# A nanobody against the C-terminal helix of a ribonuclease P protein

The nanobody covered the C-terminal helix of the ribonuclease P protein component from Planctomycetota, along with the tail beyond it and a neighbouring helical patch. On this surface, long charged side chains, mostly basic, surrounded exposed hydrophobic residues. Every structure and every effect on binding described here was predicted by computation, not measured.

Target sequence: MNDTIHTNTSLKKEQRLRKRKDFEKVFEEGTVFRCKNLNAYVLPNSLDFSRIGLVTGKKVGHAVERNRIRRLLRECFRLNKALLGPGLDVVLVAKKGFPTTFSGAEEEFKRLIGRLKIQRKSG

Starting nanobody sequence: QVQLQESGGGLVQPGGSLRLSCAASGSTSSIYLTGWYRQAPGKQRELVAAIDIIGGTDYADSVKGRFTISRDNAKNTVYLQMNSLKPEDTAVYYCTADTFRDGGEYWGQGTQVTVSS

The two are predicted to dock like this:
Amino acid sequence: MNDTIHTNTSLKKEQRLRKRKDFEKVFEEGTVFRCKNLNAYVLPNSLDFSRIGLVTGKKVGHAVERNRIRRLLRECFRLNKALLGPGLDVVLVAKKGFPTTFSGAEEEFKRLIGRLKIQRKSG
Amino acid sequence: QVQLQESGGGLVQPGGSLRLSCAASGSTSSIYLTGWYRQAPGKQRELVAAIDIIGGTDYADSVKGRFTISRDNAKNTVYLQMNSLKPEDTAVYYCTADTFRDGGEYWGQGTQVTVSS
Repeated sequence: MNDTIHTNTSLKKEQRLRKRKDFEKVFEEGTVFRCKNLNAYVLPNSLDFSRIGLVTGKKVGHAVERNRIRRLLRECFRLNKALLGPGLDVVLVAKKGFPTTFSGAEEEFKRLIGRLKIQRKSG
Repeated sequence: QVQLQESGGGLVQPGGSLRLSCAASGSTSSIYLTGWYRQAPGKQRELVAAIDIIGGTDYADSVKGRFTISRDNAKNTVYLQMNSLKPEDTAVYYCTADTFRDGGEYWGQGTQVTVSS
């Protein structure tokens, strides 16, 4: 049993981007961080928590594959919310070639988060 | 928990070289990102170089071609080789590490690098 799962691994409704307007704002105004098979668009918000949106493009694969990728990314986010910290609206966009295993998805997620951390440590 | 110990700073003439070391101890197996930041008096802290778990590197434009970050996993140590040093490289240099599971962010105490003629 993992203590991280026990304490802060739930994904509440308010931690999800739901409105089309919110996605559009993040795409228009956010900073993009690009990795091989995954991009993030990141926009500061005024909340004391971060929110996540998930997008899988049509070219990523069939509906079953896209649903699996969304589940993998949601799980990566749920288990690793501490890495992002508060105050961000983040839209994750999976690209063609994104892994369909948890270990592969988590590796891609780690690399993307590393890019965000590098930027956030400046100041 | 991770502890970081920098070494290798000092006084050097313009055009000279220094190699900084950052030894990590403690729970190092969860480190997924390490790097160097610097801060000169009155300026904001800025990225110098970073290296991720698969060896991907990122450098500030001002140091590209002059500085090289590298890692020795056997020694849990990250290095910053600084060549062709300039007075504007004068700063306190900080080693950092991030850990995956707890989202920990660790900083060394800093080491002074002074480049003066």

Numbering is sequential along each chain and follows no antibody scheme. Mutations always refer to the binder, whose framework and three binding loops (CDR1 to CDR3) all met the target.

## CDR2 and the lysine pair

The first candidate carried I54W in CDR2, where the isoleucine had rested against target R111. It was predicted to bind better than the starting design and became the best design so far. The tryptophan reached target E107 and K110 as well as R111, its broad ring probably covering the aliphatic stems of these residues more fully. This apparently outweighed the loss of binder F100's contacts with target N80 and E106, and of binder E105's salt bridge to target K117.

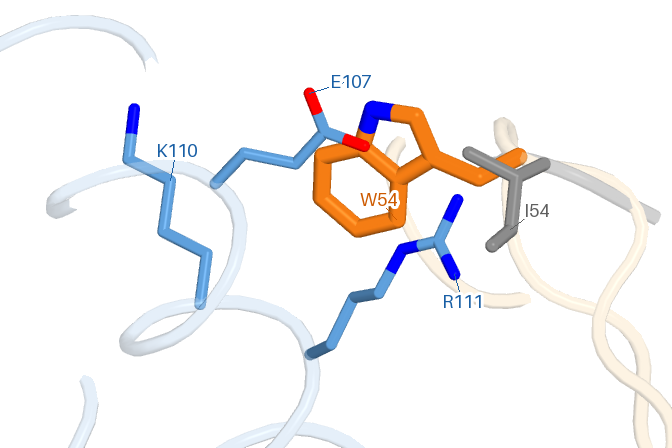
I54W beside target E107, K110 and R111, with the old side chain in gray, the new one in orange and target residues in blue. These views use one predicted model apiece and draw its polar contacts as dashes; only those that persist from model to model count as bonds in the text.

D98A removed a CDR3 carboxylate that formed salt bridges with target K117 and K121. The candidate scored far below the best design so far, and no reliable binding arrangement emerged. Alanine cannot pair with lysine, so the likely cause was the loss of a charged anchor.

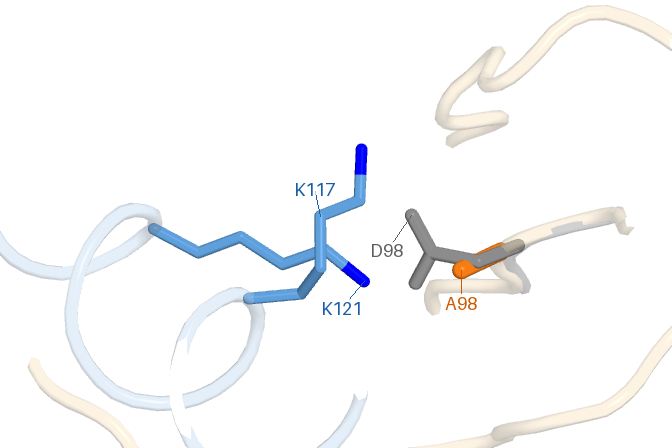
D98A overlaid on the earlier design's pose, with target K117 and K121.

E105I replaced another CDR3 acid, which lay against target K121. The predicted loss was large, and the nanobody could not be placed with confidence. Although the glutamate had no salt bridge in the parent model, its charge may still have complemented the nearby lysines.

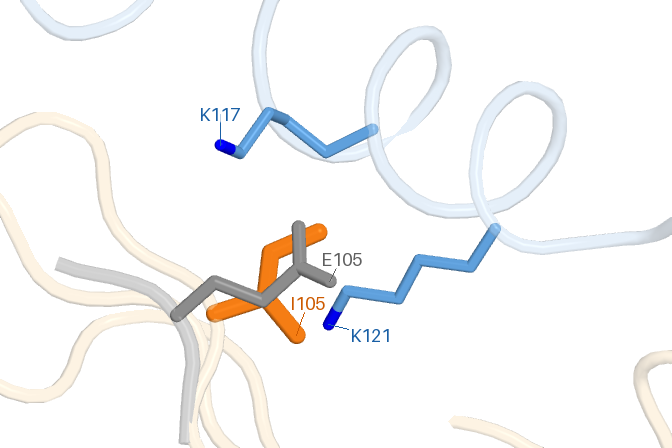
E105I overlaid on the earlier design's pose, with target K117 and K121.

## CDR3 and its neighbours along the helix

The next candidate combined D98W, at the aspartate bridging target K117 and K121, with G103R, at a glycine that grazed target A82, L83 and K117. It was expected to be a much weaker binder, and its position on the target was uncertain. Losing the aspartate could have sufficed, although an arginine near K117 may have added repulsion.

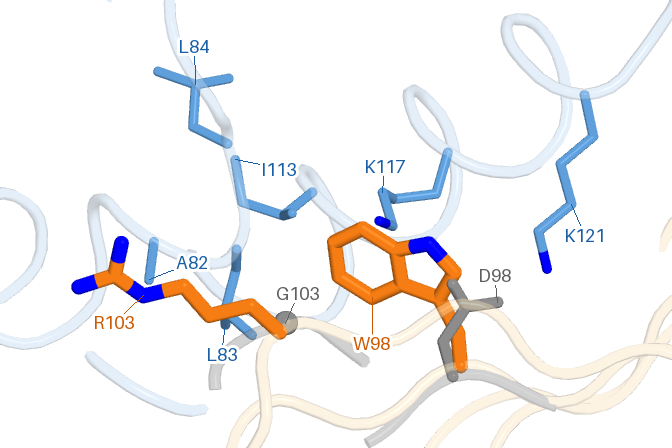
G103R and D98W overlaid on the earlier design's pose, with target A82, L83, L84, I113, K117 and K121.

L33T altered a CDR1 leucine lying against target G114 and I118, while G103I enlarged the same CDR3 glycine. The pair was far inferior by the score and yielded no dependable complex. Threonine may have weakened a hydrophobic contact, or isoleucine may have strained a loop that needed glycine's flexibility; the effects could not be separated.

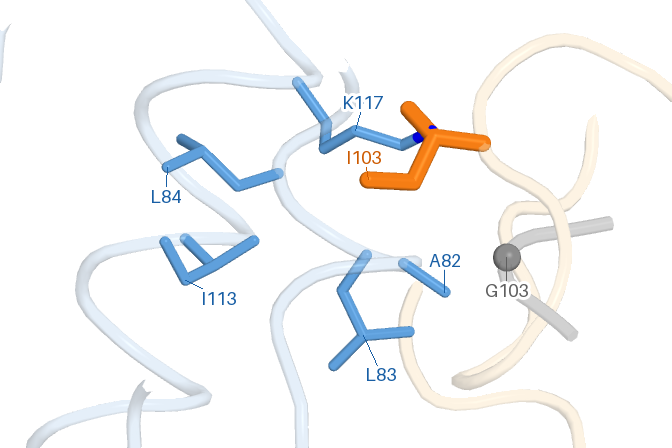
G103I overlaid on the earlier design's pose, with target A82, L83, L84, I113 and K117.

L33I revisited the leucine over target G114 and I118, together with T99S at a CDR3 threonine that brushed target L83. This candidate was predicted to bind worse. I33 kept both contacts, S99 made no lasting contact, and binder W54 gained a hydrogen bond to target E107. These small shifts did not clearly explain the loss, and W54 remained the only mutation carried forward.

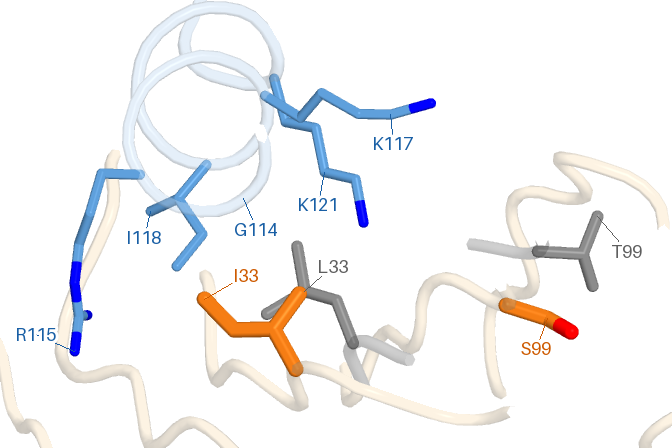
L33I and T99S with target G114, R115, K117, I118 and K121.

D58E, F100Y, R101I and G103D were then introduced together. In CDR2, D58 had skimmed target R115 and I118; in CDR3, F100 had leaned on target L83 and K110, R101 had lacked a regular partner, and G103 had grazed target A82, L83 and K117. The candidate scored far below the best design so far, with no trustworthy placement. No single mutation could be blamed, though an acid at 103 was evidently not enough to secure the interface.

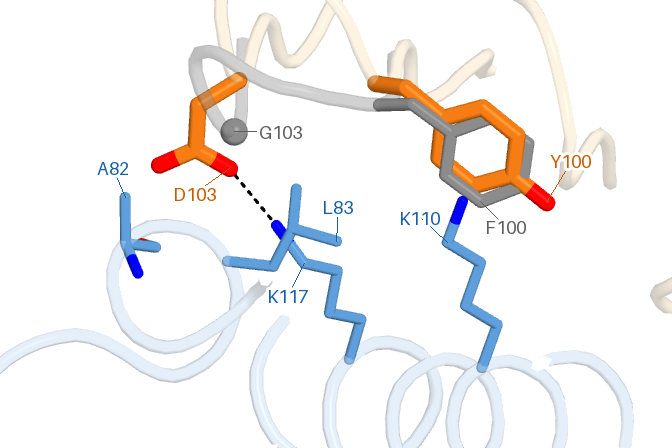
F100Y and G103D with target A82, L83, K110 and K117.

Another candidate combined L33F, F100M, G103K and E105Q. The original residues had met target G114 and I118 (L33), L83 and K110 (F100), the edges of A82, L83 and K117 (G103), and K121 (E105). A large predicted loss followed, and the binding mode was unresolved. Removing an acid and adding a lysine plausibly disfavoured this basic surface. Every candidate that replaced G103 had fared badly, but always with other mutations present.

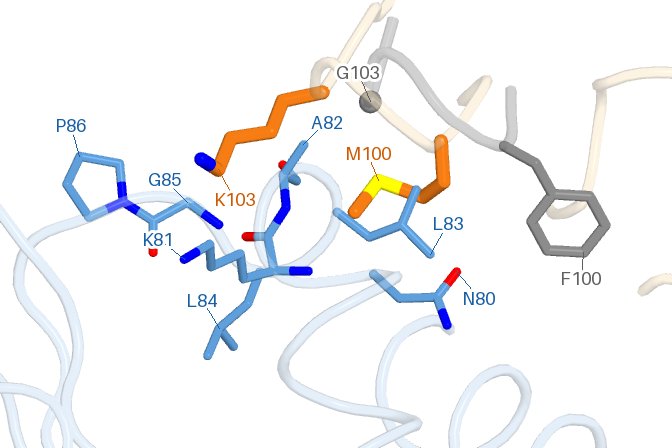
F100M and G103K overlaid on the earlier design's pose, with target N80, K81, A82, L83, L84, G85 and P86.

## The surface around L83, K110 and G114

T28I and Y32F in CDR1 were combined with F100Y and D102T in CDR3. T28 had made no consistent contact, and Y32 had only loosely approached target L83, K110, I113, G114 and K117. F100 had rested on target L83 and K110, while D102 had brushed target A82. The candidate was superior by the score, and all four mutations were carried forward.

F32 now sat firmly against target L83, K110 and G114. Y100 retained K110, T102 grazed target T7 and A82, and I28 stayed clear. Binder R101 gained a backbone hydrogen bond to target N80 and a salt bridge to E106. Binder E105 regained its bridge to target K117, while binder T96 lost its hydrogen bond to target K121. Removing the hydroxyl at 32 may have let the ring settle into a nonpolar patch, although that mutation was not tested alone.

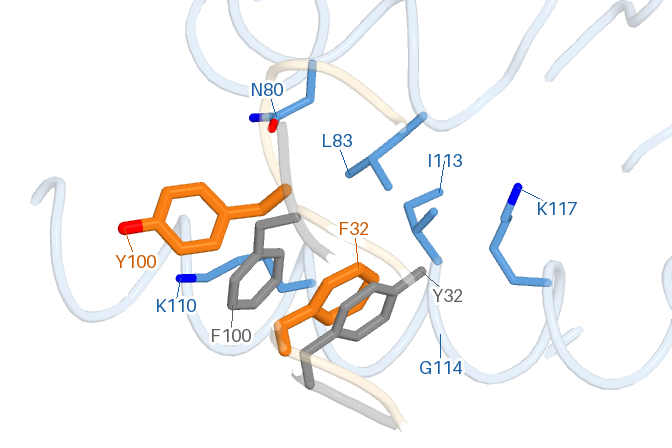
Y32F and F100Y with target N80, L83, K110, I113, G114 and K117.

W54I restored isoleucine where tryptophan had covered target E107, K110 and R111, and Y100A removed the ring lying on K110. The result was expected to be a weaker binder. I54 reached only R111, and A100 just skimmed target N80, L83 and K110. A restored hydrogen bond from binder T96 to target K121 and a new contact between binder R101 and target L79 did not compensate. The reversal at 54 was a likely contributor, given the earlier gain from I54W alone.

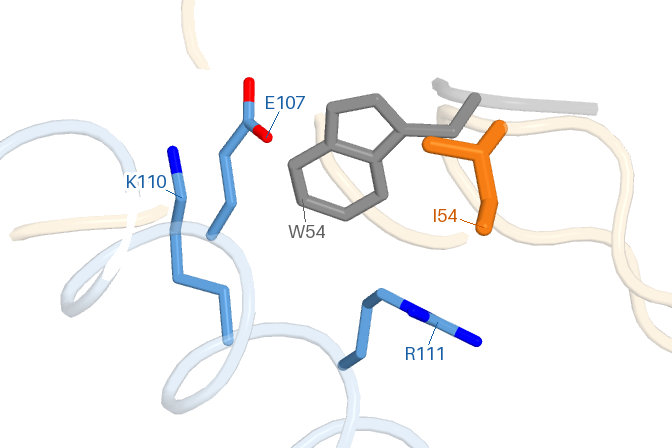
W54I with target E107, K110 and R111.

D52L and T99L placed leucines at a CDR2 aspartate that had grazed target R111 and a CDR3 threonine that had grazed target L83. This brought a predicted gain, and both were kept. L52 settled against target G114, whereas L99 remained marginal. Binder F32 extended to target I113 and K117, and binder L33 exchanged G114 for K121. Binder W54 lost its contact with target E107, and binder R101 its hydrogen bond to N80. Because glycine leaves the helix backbone exposed, leucine may have covered that spot better than a carboxylate, though the credit belonged to the pair.

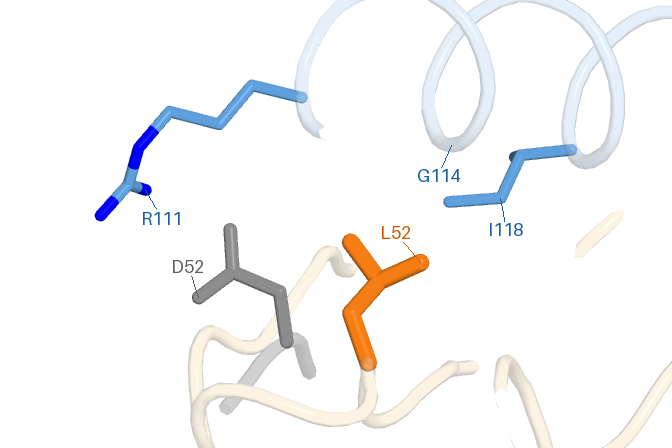
D52L with target R111, G114 and I118.

G56N changed a CDR2 glycine with no persistent contact. It was paired with Y100A, at a tyrosine that by then lay against target L83 and K110 and hydrogen-bonded to the latter. The candidate was predicted to bind better and became the best design so far. N56 lightly touched target R111, and A100 did the same with L83. Binder L33 gained target K117 and binder L52 gained I118, while binder D58 lost I118 and binder E105 no longer lay against K121. The contacts offered no clear explanation, but a ring at 100 was dispensable in this background, which pointed further to W54I as a cause of the earlier loss.

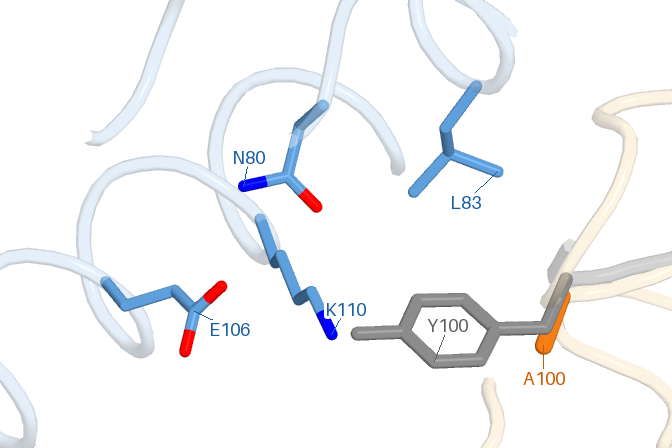
Y100A with target N80, L83, E106 and K110.

## The helix face and the CDR3 rim

D98N exchanged the aspartate paired with target K117 and K121 for its neutral amide. The candidate was far inferior by the score, and no convincing complex was obtained. Since asparagine preserves the size and some hydrogen bonding of aspartate, the negative charge itself appeared to matter.

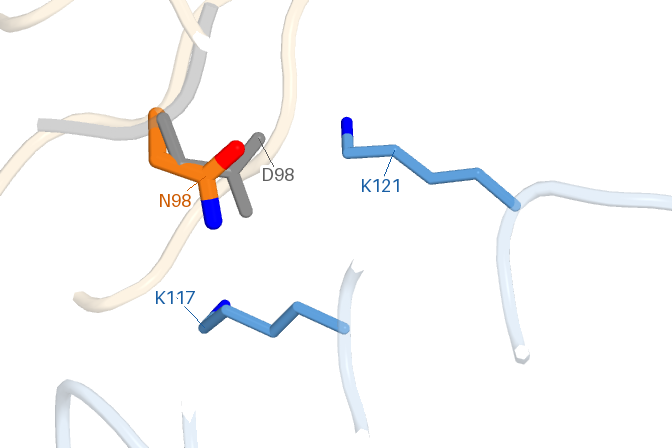
D98N overlaid on the earlier design's pose, with target K117 and K121.

F32K replaced the ring spanning target L83, K110, I113, G114 and K117, while A100V enlarged an alanine at the edge of L83. This candidate was predicted to bind much worse and had no well-defined pose. A lysine at 32 would probably have lost hydrophobic coverage and faced repulsion from the target's lysines, although valine's share was unknown.

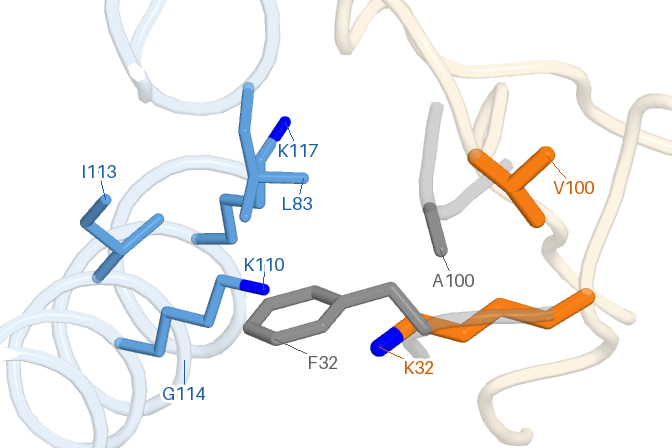
F32K and A100V overlaid on the earlier design's pose, with target L83, K110, I113, G114 and K117.

F32Q changed the same ring alone. It too produced a large predicted loss and left the placement in doubt. Glutamine is neutral, so repulsion was not needed to explain a loss here; the patch more likely called for a broad, nonpolar side chain.

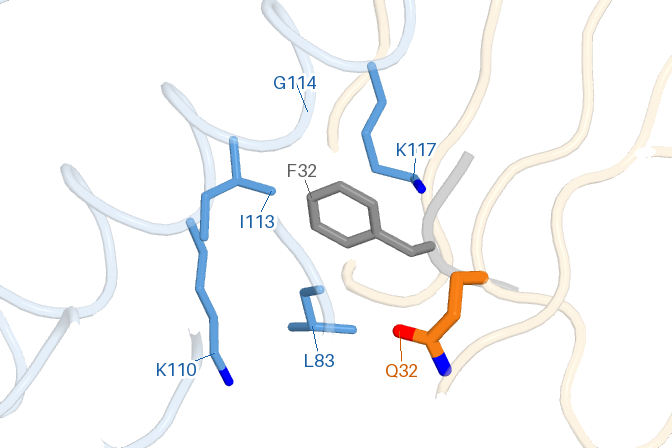
F32Q with target L83, K110, I113, G114 and K117.

R101K shortened a CDR3 arginine that now only brushed target A82. The candidate scored about the same as the best design so far and was not adopted. Lysine kept both the charge and the faint contact, as might be expected to suffice at a peripheral position.

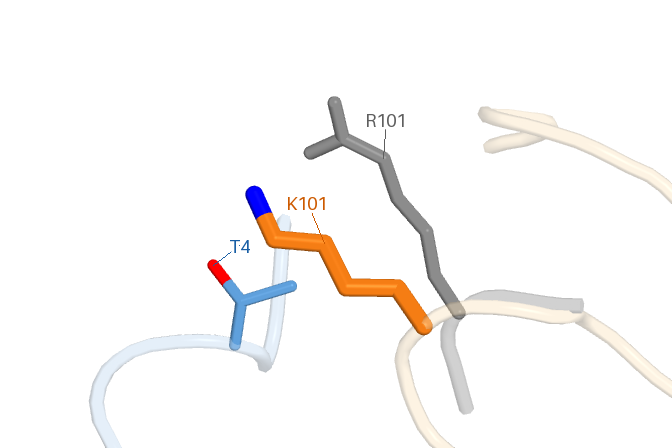
R101K with target T4.

## What the predictions favoured

The best design overall carried T28I, Y32F, D52L, I54W, G56N, T99L, F100A and D102T. It scored far above the starting design, and its interface was modelled with confidence.

Final nanobody sequence: QVQLQESGGGLVQPGGSLRLSCAASGSISSIFLTGWYRQAPGKQRELVAAILIWGNTDYADSVKGRFTISRDNAKNTVYLQMNSLKPEDTAVYYCTADLARTGGEYWGQGTQVTVSS

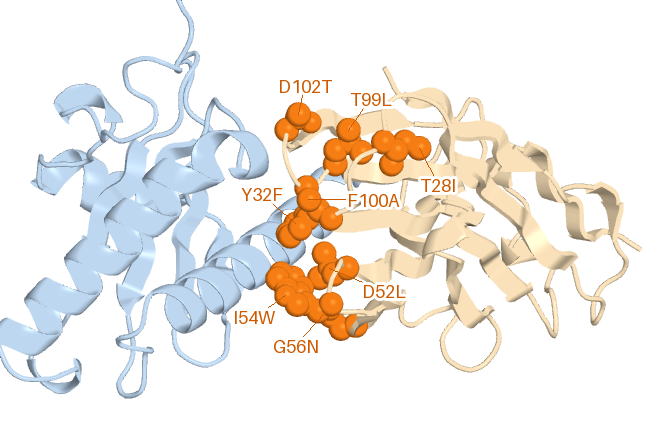
The final complex, with the target in pale blue, the binder in pale orange and side chains differing from the start as orange spheres.

The predictions favoured acids facing target K117 and K121: binder D98 bridged both in the final model, and E105 bridged K121. They also favoured broad nonpolar coverage along the helix, with binder F32 over the patch around target L83, I113 and G114, and binder W54 across target E107, K110 and R111. Leucines at binder positions 33 and 52 met target I118, although neither was varied alone.

The framework, never mutated, held the helix end and tail. Binder L47, with A50 of CDR2, lay against target I118; binder Y37 and R45 hydrogen-bonded to the target backbone; and binder T96 and W107 flanked target K121.

Binder position 100 could be small, and 101 accepted either arginine or lysine. The predictions argued against removing the charge at 98, putting a hydrophobic residue at 105, or replacing the ring at 32 with a flexible polar side chain. Less certainly, they favoured keeping glycine at 103.